# Worked Problems in Binder Design: A Two-Helix Minibinder on a MarR-Family Regulator

The target is a transcriptional regulator of the MarR family, a group of DNA-binding proteins, from Hirschia. The binder is a 65-residue minibinder.

Target sequence: MDAKFDQNVLPWIGRIERQFSILMKEALAPLDLTYPEFRLVGVLWGEEEGHPQKYLAARLGLDASAVSVTLKSLEKNKIVERVRDQNDARIVRVKCAPKAYEMTQVLSAHSEQEMSATSGFSDTEKQQLLQLLTRVSQNLSQKTGLL

Starting binder sequence: MSKLSKAEREAYKKKLEAEMSELQEKIDRAEAEGNEELARELRRIGAIANKVYEKIIKQGEEDEQ

Predicted structure:
């Protein structure tokens, strides 16, 4: 196998993302949703006021065109809706439509997989992993400008 | 903007009832296994789903008055 994979952090992150996508494939198939679409809905879950598209891009680490494509698909399937901000009509917010809450079981399944992925970790180990991954992301965000 | 028709409200109400019932079974299982961290996260998901369910019921009651 590629020796660089074993010695570098970033290929492991990509592998873990794909492993979650595989684990969630069966749960998502009946809803005709991709894992990236599910991840976007997860950011909106329970957020009554919703979020601007720019916030979703930053939170998901995606550029504007990737977020726009994902949102068009979700809107077509009536999973999200766009609304204008009450205080500034120039701001468009994205929020879950009622159909999104059919994903309750998918969210619960994903939570089970997340807990399983760190099974046996101490609280200190979980905290350290989170801190190190956050630092990697911050270093990259300074270079991409996506924050 | 609540834009749900009566038929749409009934469909989502039934779907949410089924989802919440299945979620409760998962919560009960996590509690029985002593997995309180998972049970807490599942309860959080359920609380949000229940708020949506209550809004659907409230809208139906107002439309029927």
């Amino acid at each position: 196998m590629d020796a660089k994979f074993d010695q570098n952090v970033l290929p492991w992150i990509g592998r873990i993302e794909r492993q979650f996508s595989i684990l969630m494939k069966e749960a998502l198939a009946p809803l005709d949703l991709t894992y990236p679409e599910f991840r976007l809905v997860g950011v909106l879950w329970g957020e009554e006021e919703g979020h601007p598209q720019k916030y979703l891009a930053a939170r998901l680490g995606l550029d504007a065109s990737a977020v726009s494509v994902t949102l068009k698909s979700l809107e077509k399937n009536k999973i999200v809706e766009r609304v204008r901000d009450q205080n500034d009509a120039r701001i468009v917010r994205v929020k879950c439509a009622p159909k999104a809450y059919e994903m309750t079981q998918v969210l619960s399944a994903h939570s089970e997989q997340e807990m399983s992925a760190t099974s046996g970790f101490s609280d200190t180990e979980k905290q350290q992993l989170l801190q190190l991954l956050t630092r990697v992301s911050q270093n990259l965000s300074q270079k991409t400008g996506l924050l | 903007m609540s834009k749900l028709s009566k038929a749409e409200r009934e469909a989502y109400k039934k779907k949410l009832e089924a989802e919440m019932s299945e979620l409760q079974e998962k919560i009960d299982r996590a509690e029985a296994e002593g997995n309180e961290e998972l049970a807490r996260e599942l309860r959080r998901i359920g609380a949000i789903a229940n708020k949506v369910y209550e809004k659907i019921i409230k809208q139906g009651e107002e439309d029927e008055q």

Structures and binding outcomes alike are computed from modelled complexes, not measured.

The site on the target is mostly helical, running from Pro98 through Tyr101, Glu102, Gln105, Ser108 and Glu112 to Met115, with Lys126 nearby. A loop at Trp45, Gly46 and Glu48 forms one edge, and strand residues Glu81 and Lys95 lie close by. It therefore mixes greasy patches with charged and polar spots. The binder meets it with two helices. In each problem, a variant is compared with the best design so far, and its swaps are carried forward only if it becomes the new best.

## 1. Lys15 to Tyr

**Problem.** Would Lys15 to Tyr, in the binder's helix 1, tighten or loosen the grip on the target?

**Solution.** Loosen it, by a large margin, according to the prediction. The starting design remains the best so far. Lys15 lies against the target's Glu102; with Tyr15, the model no longer places the residue reliably at the interface. A likely factor is the lost positive charge beside an acidic residue, though one contact hardly accounts for so large a drop.

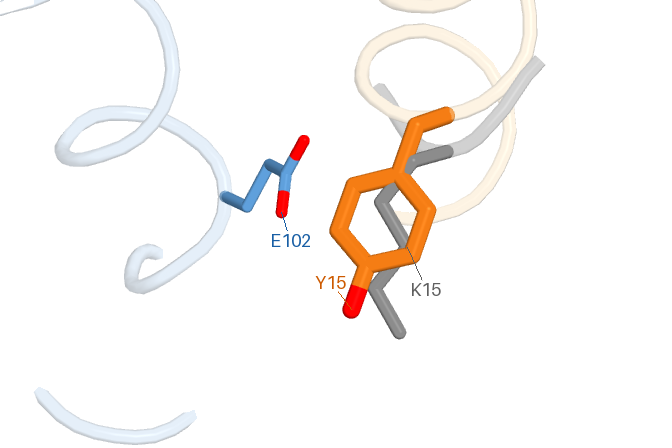
Close-up of Lys15 to Tyr, with the old side chain in gray, the new one in orange and the target's Glu102 in blue. Dashes in these pictures mark polar contacts in a single prediction; only those that persist from model to model count as bonds in the text.

## 2. Lys15 to Glu, Leu23 to Met and Lys26 to Ile

**Problem.** How do Lys15 to Glu, Leu23 to Met and Lys26 to Ile, all in helix 1, look for binding?

**Solution.** Poor: binding is predicted to deteriorate greatly, and the starting design stays the best so far. Before the swaps, Lys15 touches Glu102, Leu23 lightly brushes Thr104, Gln105 and Ser108, and Lys26 hydrogen-bonds to Gln105 and Ser108 while forming a salt bridge with Glu112. Afterwards none of the three has a dependable placement. Taking two positive charges away from an acidic stretch of target probably hurts, but the variant cannot divide the blame among its swaps.

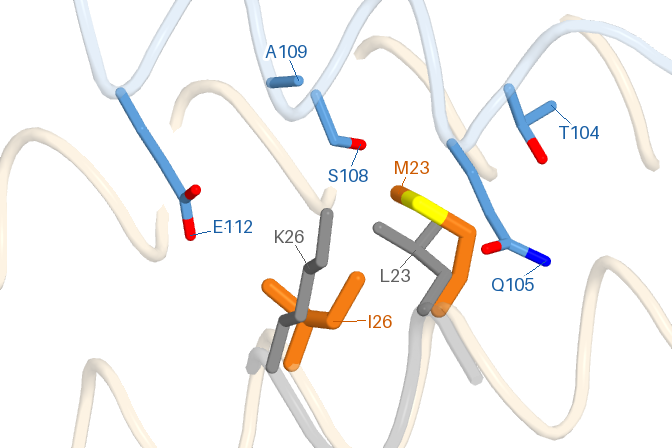
Close-up of Lys26 to Ile and Leu23 to Met, with the target's Thr104, Gln105, Ser108, Ala109 and Glu112.

## 3. Tyr12 to Leu

**Problem.** Does Tyr12 to Leu, in helix 1, reduce binding to the target?

**Solution.** No, it is predicted to increase it, and this variant becomes the best design so far. Tyr12 rests on Pro98, Lys99 and Glu102; Leu12 keeps only Pro98. Elsewhere, the binder's Lys51 gains a salt bridge with Glu48. Fewer contacts can thus accompany a better prediction. Perhaps a purely nonpolar side chain suits Pro98 better than one carrying a polar hydroxyl.

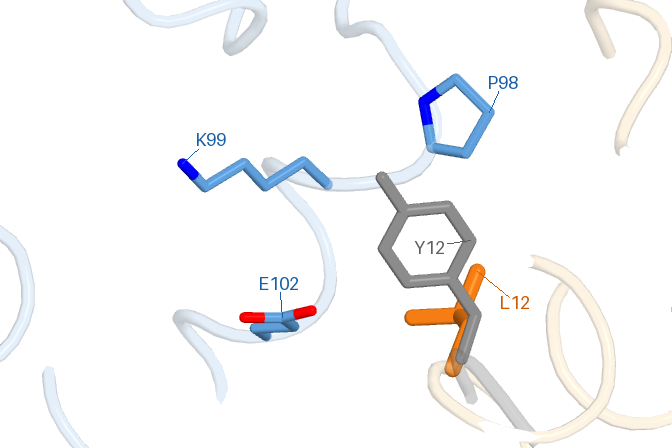
Close-up of Tyr12 to Leu, with the target's Pro98, Lys99 and Glu102.

## 4. Glu22 to Leu

**Problem.** In what direction, if any, would Glu22 to Leu, in helix 1, move binding to the target?

**Solution.** No direction; it is expected to stay put, so the best design so far keeps Glu22. Both side chains lie against the target's Gln105. Exchanging a charged group for a greasy one seems to matter little here, which suggests that this spot makes no strong demand on polarity.

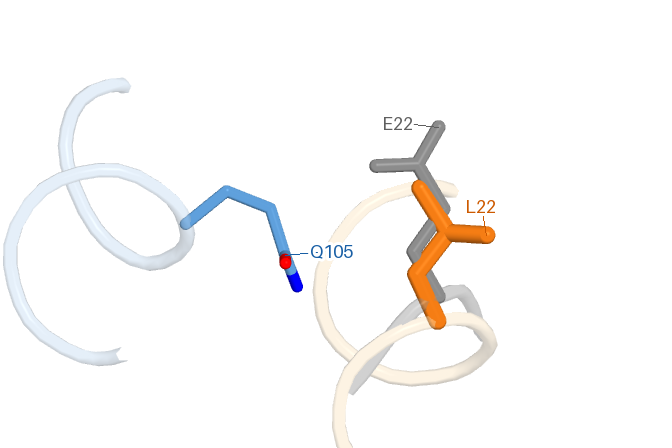
Close-up of Glu22 to Leu, with the target's Gln105.

## 5. Met1 to Phe, Glu19 to Arg and Ala49 to Pro

**Problem.** Do Met1 to Phe in the leading loop, Glu19 to Arg in helix 1 and Ala49 to Pro in helix 2 make this a weaker binder of the target?

**Solution.** Yes, a weaker binder, by prediction; the best design so far is unchanged. Residue 1 touches Pro98 either way. Glu19 contacts Glu102, Thr104 and Gln105 and hydrogen-bonds to the last two; Arg19 keeps only Gln105. Pro49 gains contact with Trp45 and Tyr101, where Ala49 merely grazes Thr104, while Lys26 loses its hydrogen bond to Gln105. Proline often disturbs a helix, so it is one suspect, but the three swaps cannot be separated.

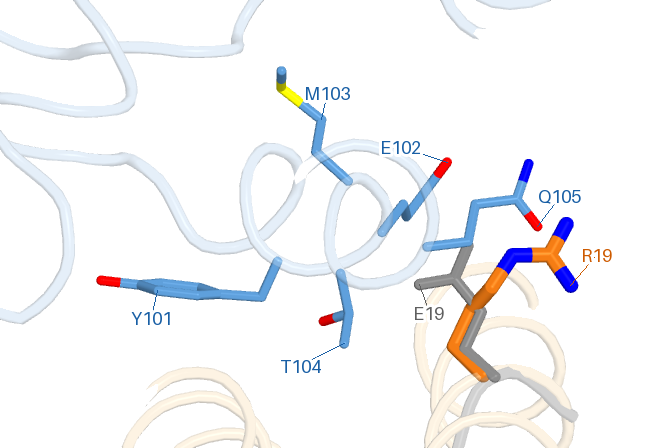
Close-up of Glu19 to Arg, with the target's Tyr101, Glu102, Met103, Thr104 and Gln105.

## 6. Glu37 to Asp

**Problem.** Does Glu37 to Asp, in helix 2, impair binding of this binder to the target?

**Solution.** No; binding is predicted to be left intact, neither better nor worse, and the best design so far keeps Glu37. Glu37 touches Met115 and forms a salt bridge with Lys126. Asp37 gives up Met115 and sits near the like-charged Asp123, yet retains the salt bridge. That shared negative charge may be why the swap is tolerated. Elsewhere, Glu19 loses its contact with Glu102, and Lys51 its salt bridge with Glu48.

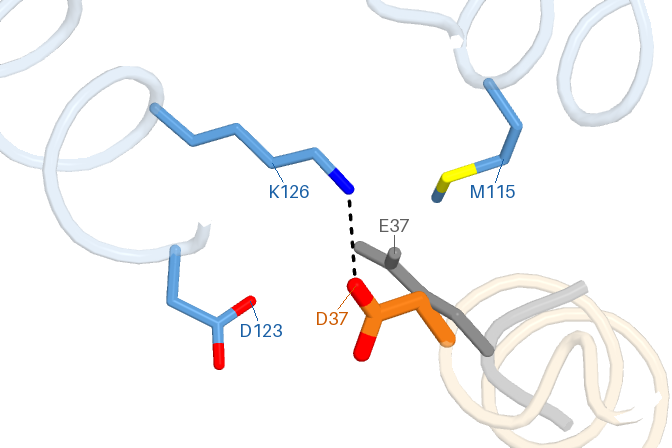
Close-up of Glu37 to Asp, with the target's Met115, Asp123 and Lys126.

## 7. Glu19 to Asp, Leu23 to Tyr and Lys26 to Ser

**Problem.** Would Glu19 to Asp, Leu23 to Tyr and Lys26 to Ser, all in helix 1, tighten or loosen the grip on the target?

**Solution.** Loosen it, the prediction says, and the best design so far stands. Asp19 keeps contact with Gln105 but loses Glu19's hydrogen bonds. Tyr23 presses more fully on Thr104 and Ser108 than Leu23 does. Ser26 only grazes Glu112, where Lys26 forms a salt bridge. Two gains, a backbone hydrogen bond from Ser2 to Glu81 and contact between Glu41 and Met115, do not compensate. Losing the positive charge opposite Glu112 is a plausible contributor, though the swaps come together.

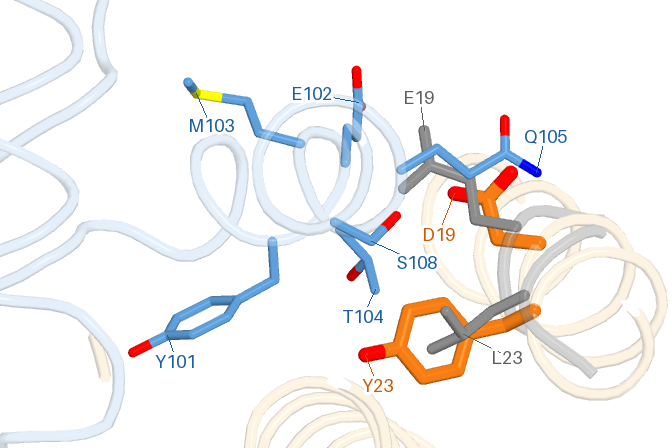
Close-up of Glu19 to Asp and Leu23 to Tyr, with the target's Tyr101, Glu102, Met103, Thr104, Gln105 and Ser108.

## 8. Leu12 to Ala, Glu22 to Arg and Glu41 to Gly

**Problem.** How do Leu12 to Ala and Glu22 to Arg in helix 1, with Glu41 to Gly in helix 2, look for binding?

**Solution.** Poor; binding is predicted to deteriorate, and the best design so far is kept. Ala12 loses Leu12's contact with Pro98 and only skims Glu102. Arg22 remains against Gln105, as Glu22 does, and Gly41 gives up a slight touch on Ser111. Ile45 gains Thr104 and Ile48 gains Tyr101, while Glu19's side chain trades its hold on Thr104 for a hydrogen bond to the backbone of Gln105. The smaller nonpolar surface at position 12 may be part of the cost, but nothing here isolates it.

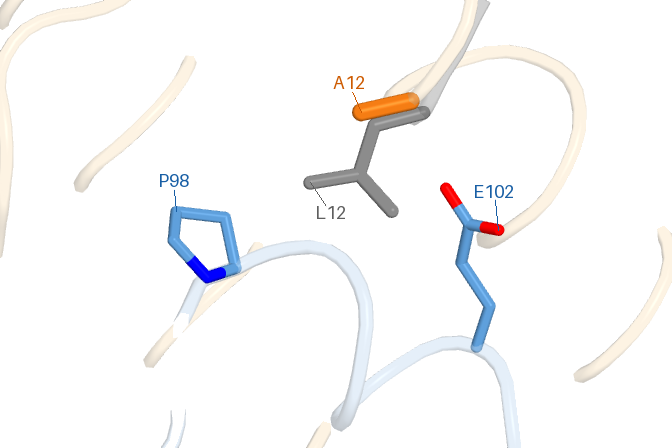
Close-up of Leu12 to Ala, with the target's Pro98 and Glu102.

## 9. Ile45 to Val

**Problem.** Does Ile45 to Val, in helix 2, reduce binding to the target?

**Solution.** Yes, it is predicted to reduce it; the best design so far retains Ile45. Ile45 sits firmly against Leu107, whereas the shorter Val45 makes only light touches on Trp45, Thr104, Leu107 and Ser111. Leu38 also loses Ser111, and Lys51 its salt bridge with Glu48, while Glu37 gains contact with Lys126. The likeliest reading is that this greasy spot needs the larger side chain.

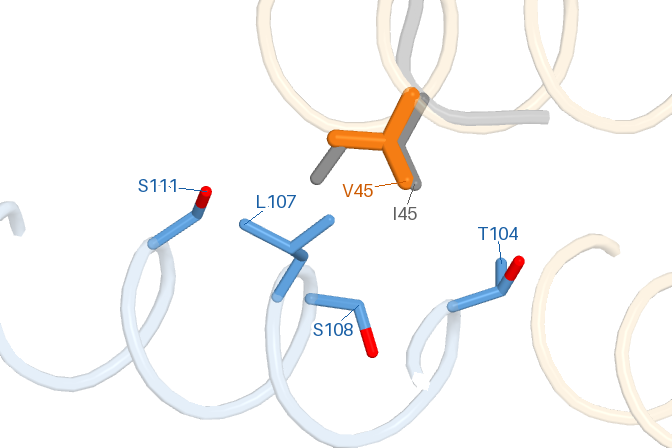
Close-up of Ile45 to Val, with the target's Thr104, Leu107, Ser108 and Ser111.

## 10. Glu22 to Ala

**Problem.** In what direction, if any, would Glu22 to Ala, in helix 1, move binding to the target?

**Solution.** None; the prediction stays level, and Glu22 remains in the best design so far. Glu22 lies against Gln105, and the much smaller Ala22 scarcely reaches it. Since shrinking the side chain costs nothing noticeable, this contact probably contributes little.

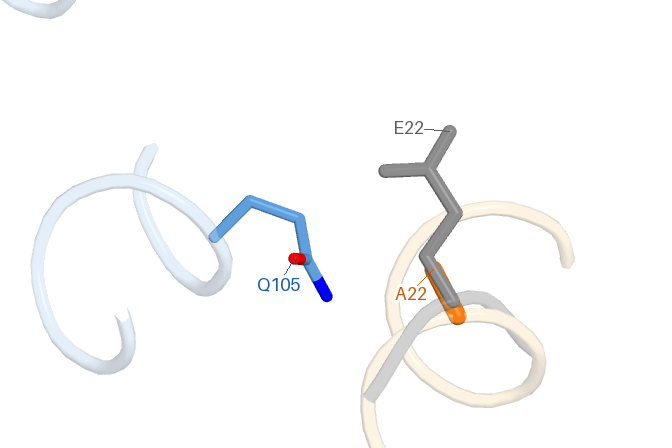
Close-up of Glu22 to Ala, with the target's Gln105.

## 11. Glu22 to Lys

**Problem.** Does Glu22 to Lys, in helix 1, make this binder a weaker binder of the target?

**Solution.** Not weaker, just equivalent, as far as the prediction shows; the best design so far is unchanged. Lys22 touches Gln105 just as Glu22 does. Glu19 gains a side-chain hydrogen bond to the backbone of Gln105 and loses contact with Glu102. Gln105 is uncharged, which may explain its indifference to a reversal of charge.

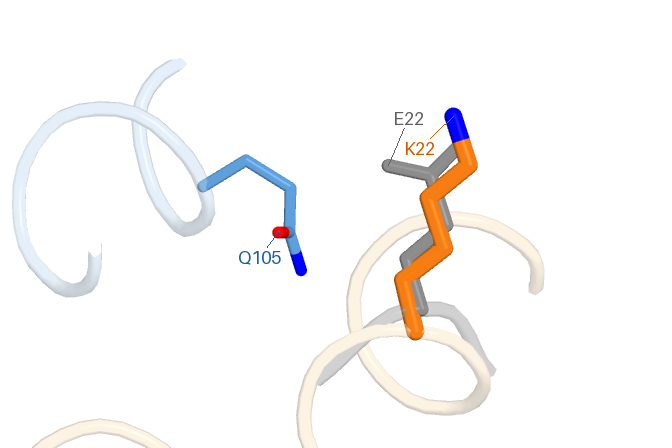
Close-up of Glu22 to Lys, with the target's Gln105.

## 12. Leu23 to Phe

**Problem.** Does Leu23 to Phe, in helix 1, impair binding of this binder to the target?

**Solution.** Yes, binding is predicted to be impaired, and the best design so far keeps Leu23. Locally the swap looks attractive: Phe23 sits squarely on Thr104 and Ser108, where Leu23 makes light contact. Lys15 gains a salt bridge with Glu102, and Glu41 reaches Ser111 and Met115. Against that, Glu19 loses its hold on Thr104 and its backbone hydrogen bond to Gln105. The bulky ring may fit poorly here, but the contacts do not settle the matter.

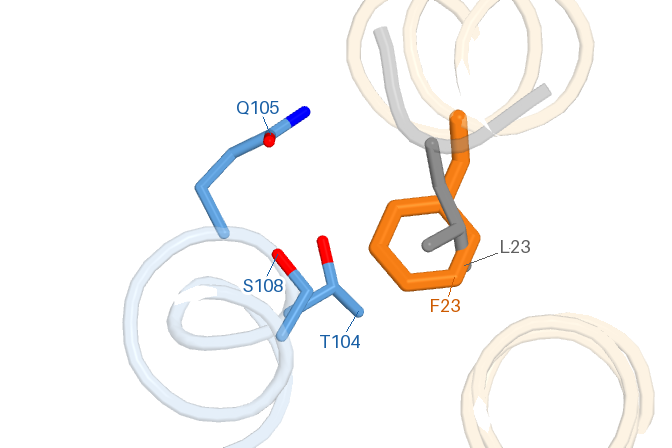
Close-up of Leu23 to Phe, with the target's Thr104, Gln105 and Ser108.

## 13. Ile48 to Ser

**Problem.** Would Ile48 to Ser, in helix 2, tighten or loosen the grip on the target?

**Solution.** Tighten it, by prediction, and this variant becomes the best design so far. Ile48 lies against Trp45 and Gly46; Ser48 touches them, and Tyr101, only lightly. The gains are elsewhere: Glu19's side chain hydrogen-bonds to the backbone of Gln105, Ile45's backbone to Trp45, and Val52 reaches Pro98. A small polar residue may simply sit more comfortably beside this loop than a bulky greasy one.

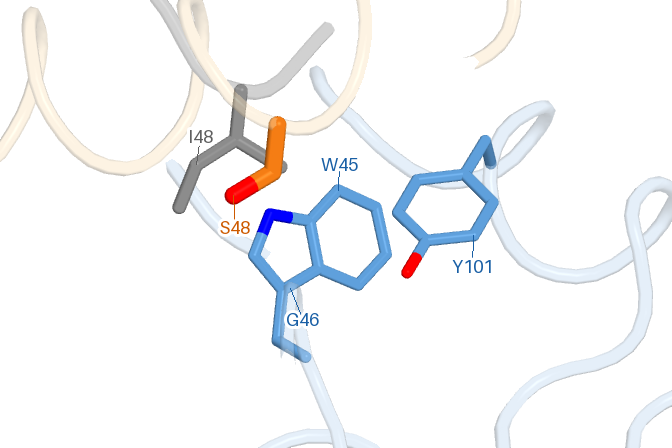
Close-up of Ile48 to Ser, with the target's Trp45, Gly46 and Tyr101.

## 14. Glu19 to Ala, Lys51 to Arg and Val52 to Met

**Problem.** How do Glu19 to Ala in helix 1, and Lys51 to Arg and Val52 to Met in helix 2, look for binding?

**Solution.** Promising: binding is predicted to improve, and all three swaps enter the best design so far. Ala19 loses Glu19's hydrogen bonds yet still touches Thr104 and Gln105. Arg51 preserves the salt bridge with Glu48, and Met52 covers Pro98 and Tyr101 as Val52 does. Lys15 gains a salt bridge with Glu102, and Ser48's side chain hydrogen-bonds to Tyr101 and to the backbone of Gly46. Met52's longer nonpolar side chain may help, but the swaps share the credit.

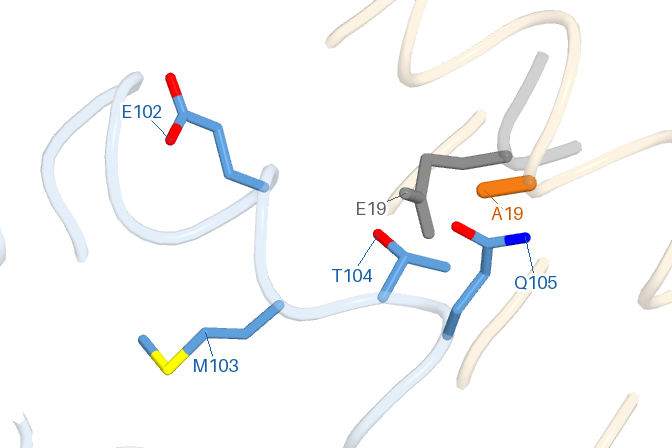
Close-up of Glu19 to Ala, with the target's Glu102, Met103, Thr104 and Gln105.

## 15. Glu22 to Val

**Problem.** Does Glu22 to Val, in helix 1, reduce binding to the target?

**Solution.** No, binding is predicted to hold, without improving, so the best design so far keeps Glu22. In this design Glu22 both touches and hydrogen-bonds to Gln105; Val22 keeps the touch and loses the bond. That hydrogen bond probably adds little overall.

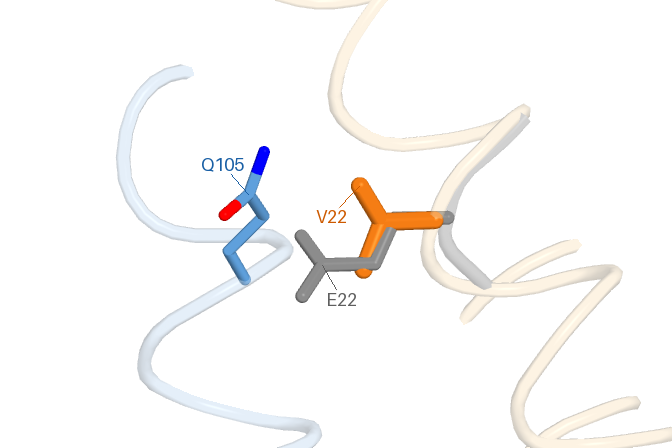
Close-up of Glu22 to Val, with the target's Gln105.

## 16. Met52 to Ala

**Problem.** In what direction, if any, would Met52 to Ala, in helix 2, move binding to the target?

**Solution.** Downward, by prediction; the best design so far keeps Met52. Met52 spans Pro98 and Tyr101, while Ala52 reaches only Tyr101. Ser48 also loses its hydrogen bonds to Tyr101 and the backbone of Gly46. The small side chain probably leaves too little nonpolar surface for this patch.

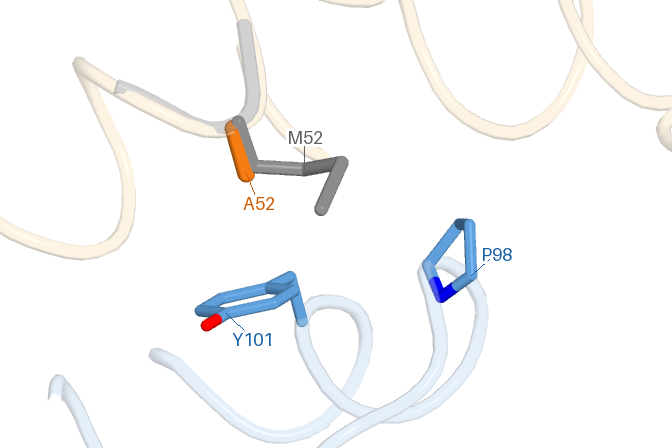
Close-up of Met52 to Ala, with the target's Pro98 and Tyr101.

## The resulting design

The overall best is the variant from Problem 14. It carries Tyr12 to Leu, Glu19 to Ala, Ile48 to Ser, Lys51 to Arg and Val52 to Met, and is predicted to bind far better than the starting design.

Final binder sequence: MSKLSKAEREALKKKLEAAMSELQEKIDRAEAEGNEELARELRRIGASANRMYEKIIKQGEEDEQ

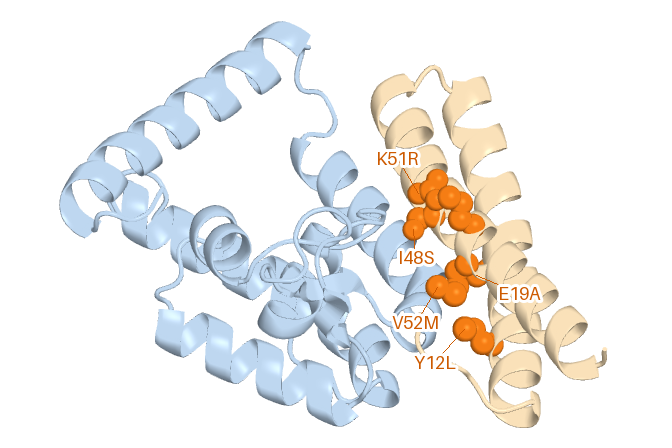
The whole final complex, with the target in pale blue, the binder in pale orange and the side chains that differ from the start as orange spheres.

## What this target wants from a binder

The predictions favor nonpolar side chains of the right size over the target's greasy patches. At position 12, Leu is preferred to Tyr against Pro98; Ala appears only in a losing combination. At 52, Met is preferred to Ala over Pro98 and Tyr101, though Met against Val was never tested alone. At 45, Ile beats Val beside Leu107. Leu16, Leu38 and Leu42 also line the interface, but no variant tests them.

Charge should complement the target. Lys15 faces Glu102, and replacing it with Tyr alone is predicted to be very costly. Lys26 faces Glu112, and both combinations that remove it fare worse. An acid at 37 suits Lys126, with Glu and Asp equivalent. A positive residue at 51 can pair with Glu48, but that salt bridge comes and goes without tracking the outcome.

Beside the Trp45 and Gly46 loop, position 48 favors small, polar Ser over Ile. Position 22 is forgiving: Leu, Ala, Lys and Val all match Glu, so effort is better spent elsewhere. Position 19 remains open, since Ala arrives in a winning combination and Arg and Asp in losing ones.

The predictions advise against Phe at 23, despite its added contacts, and against trimming 45 or 52. Proline at 49 is a reasonable thing to avoid, though it was tried only alongside other swaps. The broader lesson is that counting contacts is not enough: some swaps that lose them are predicted to help, and some that gain them to hurt.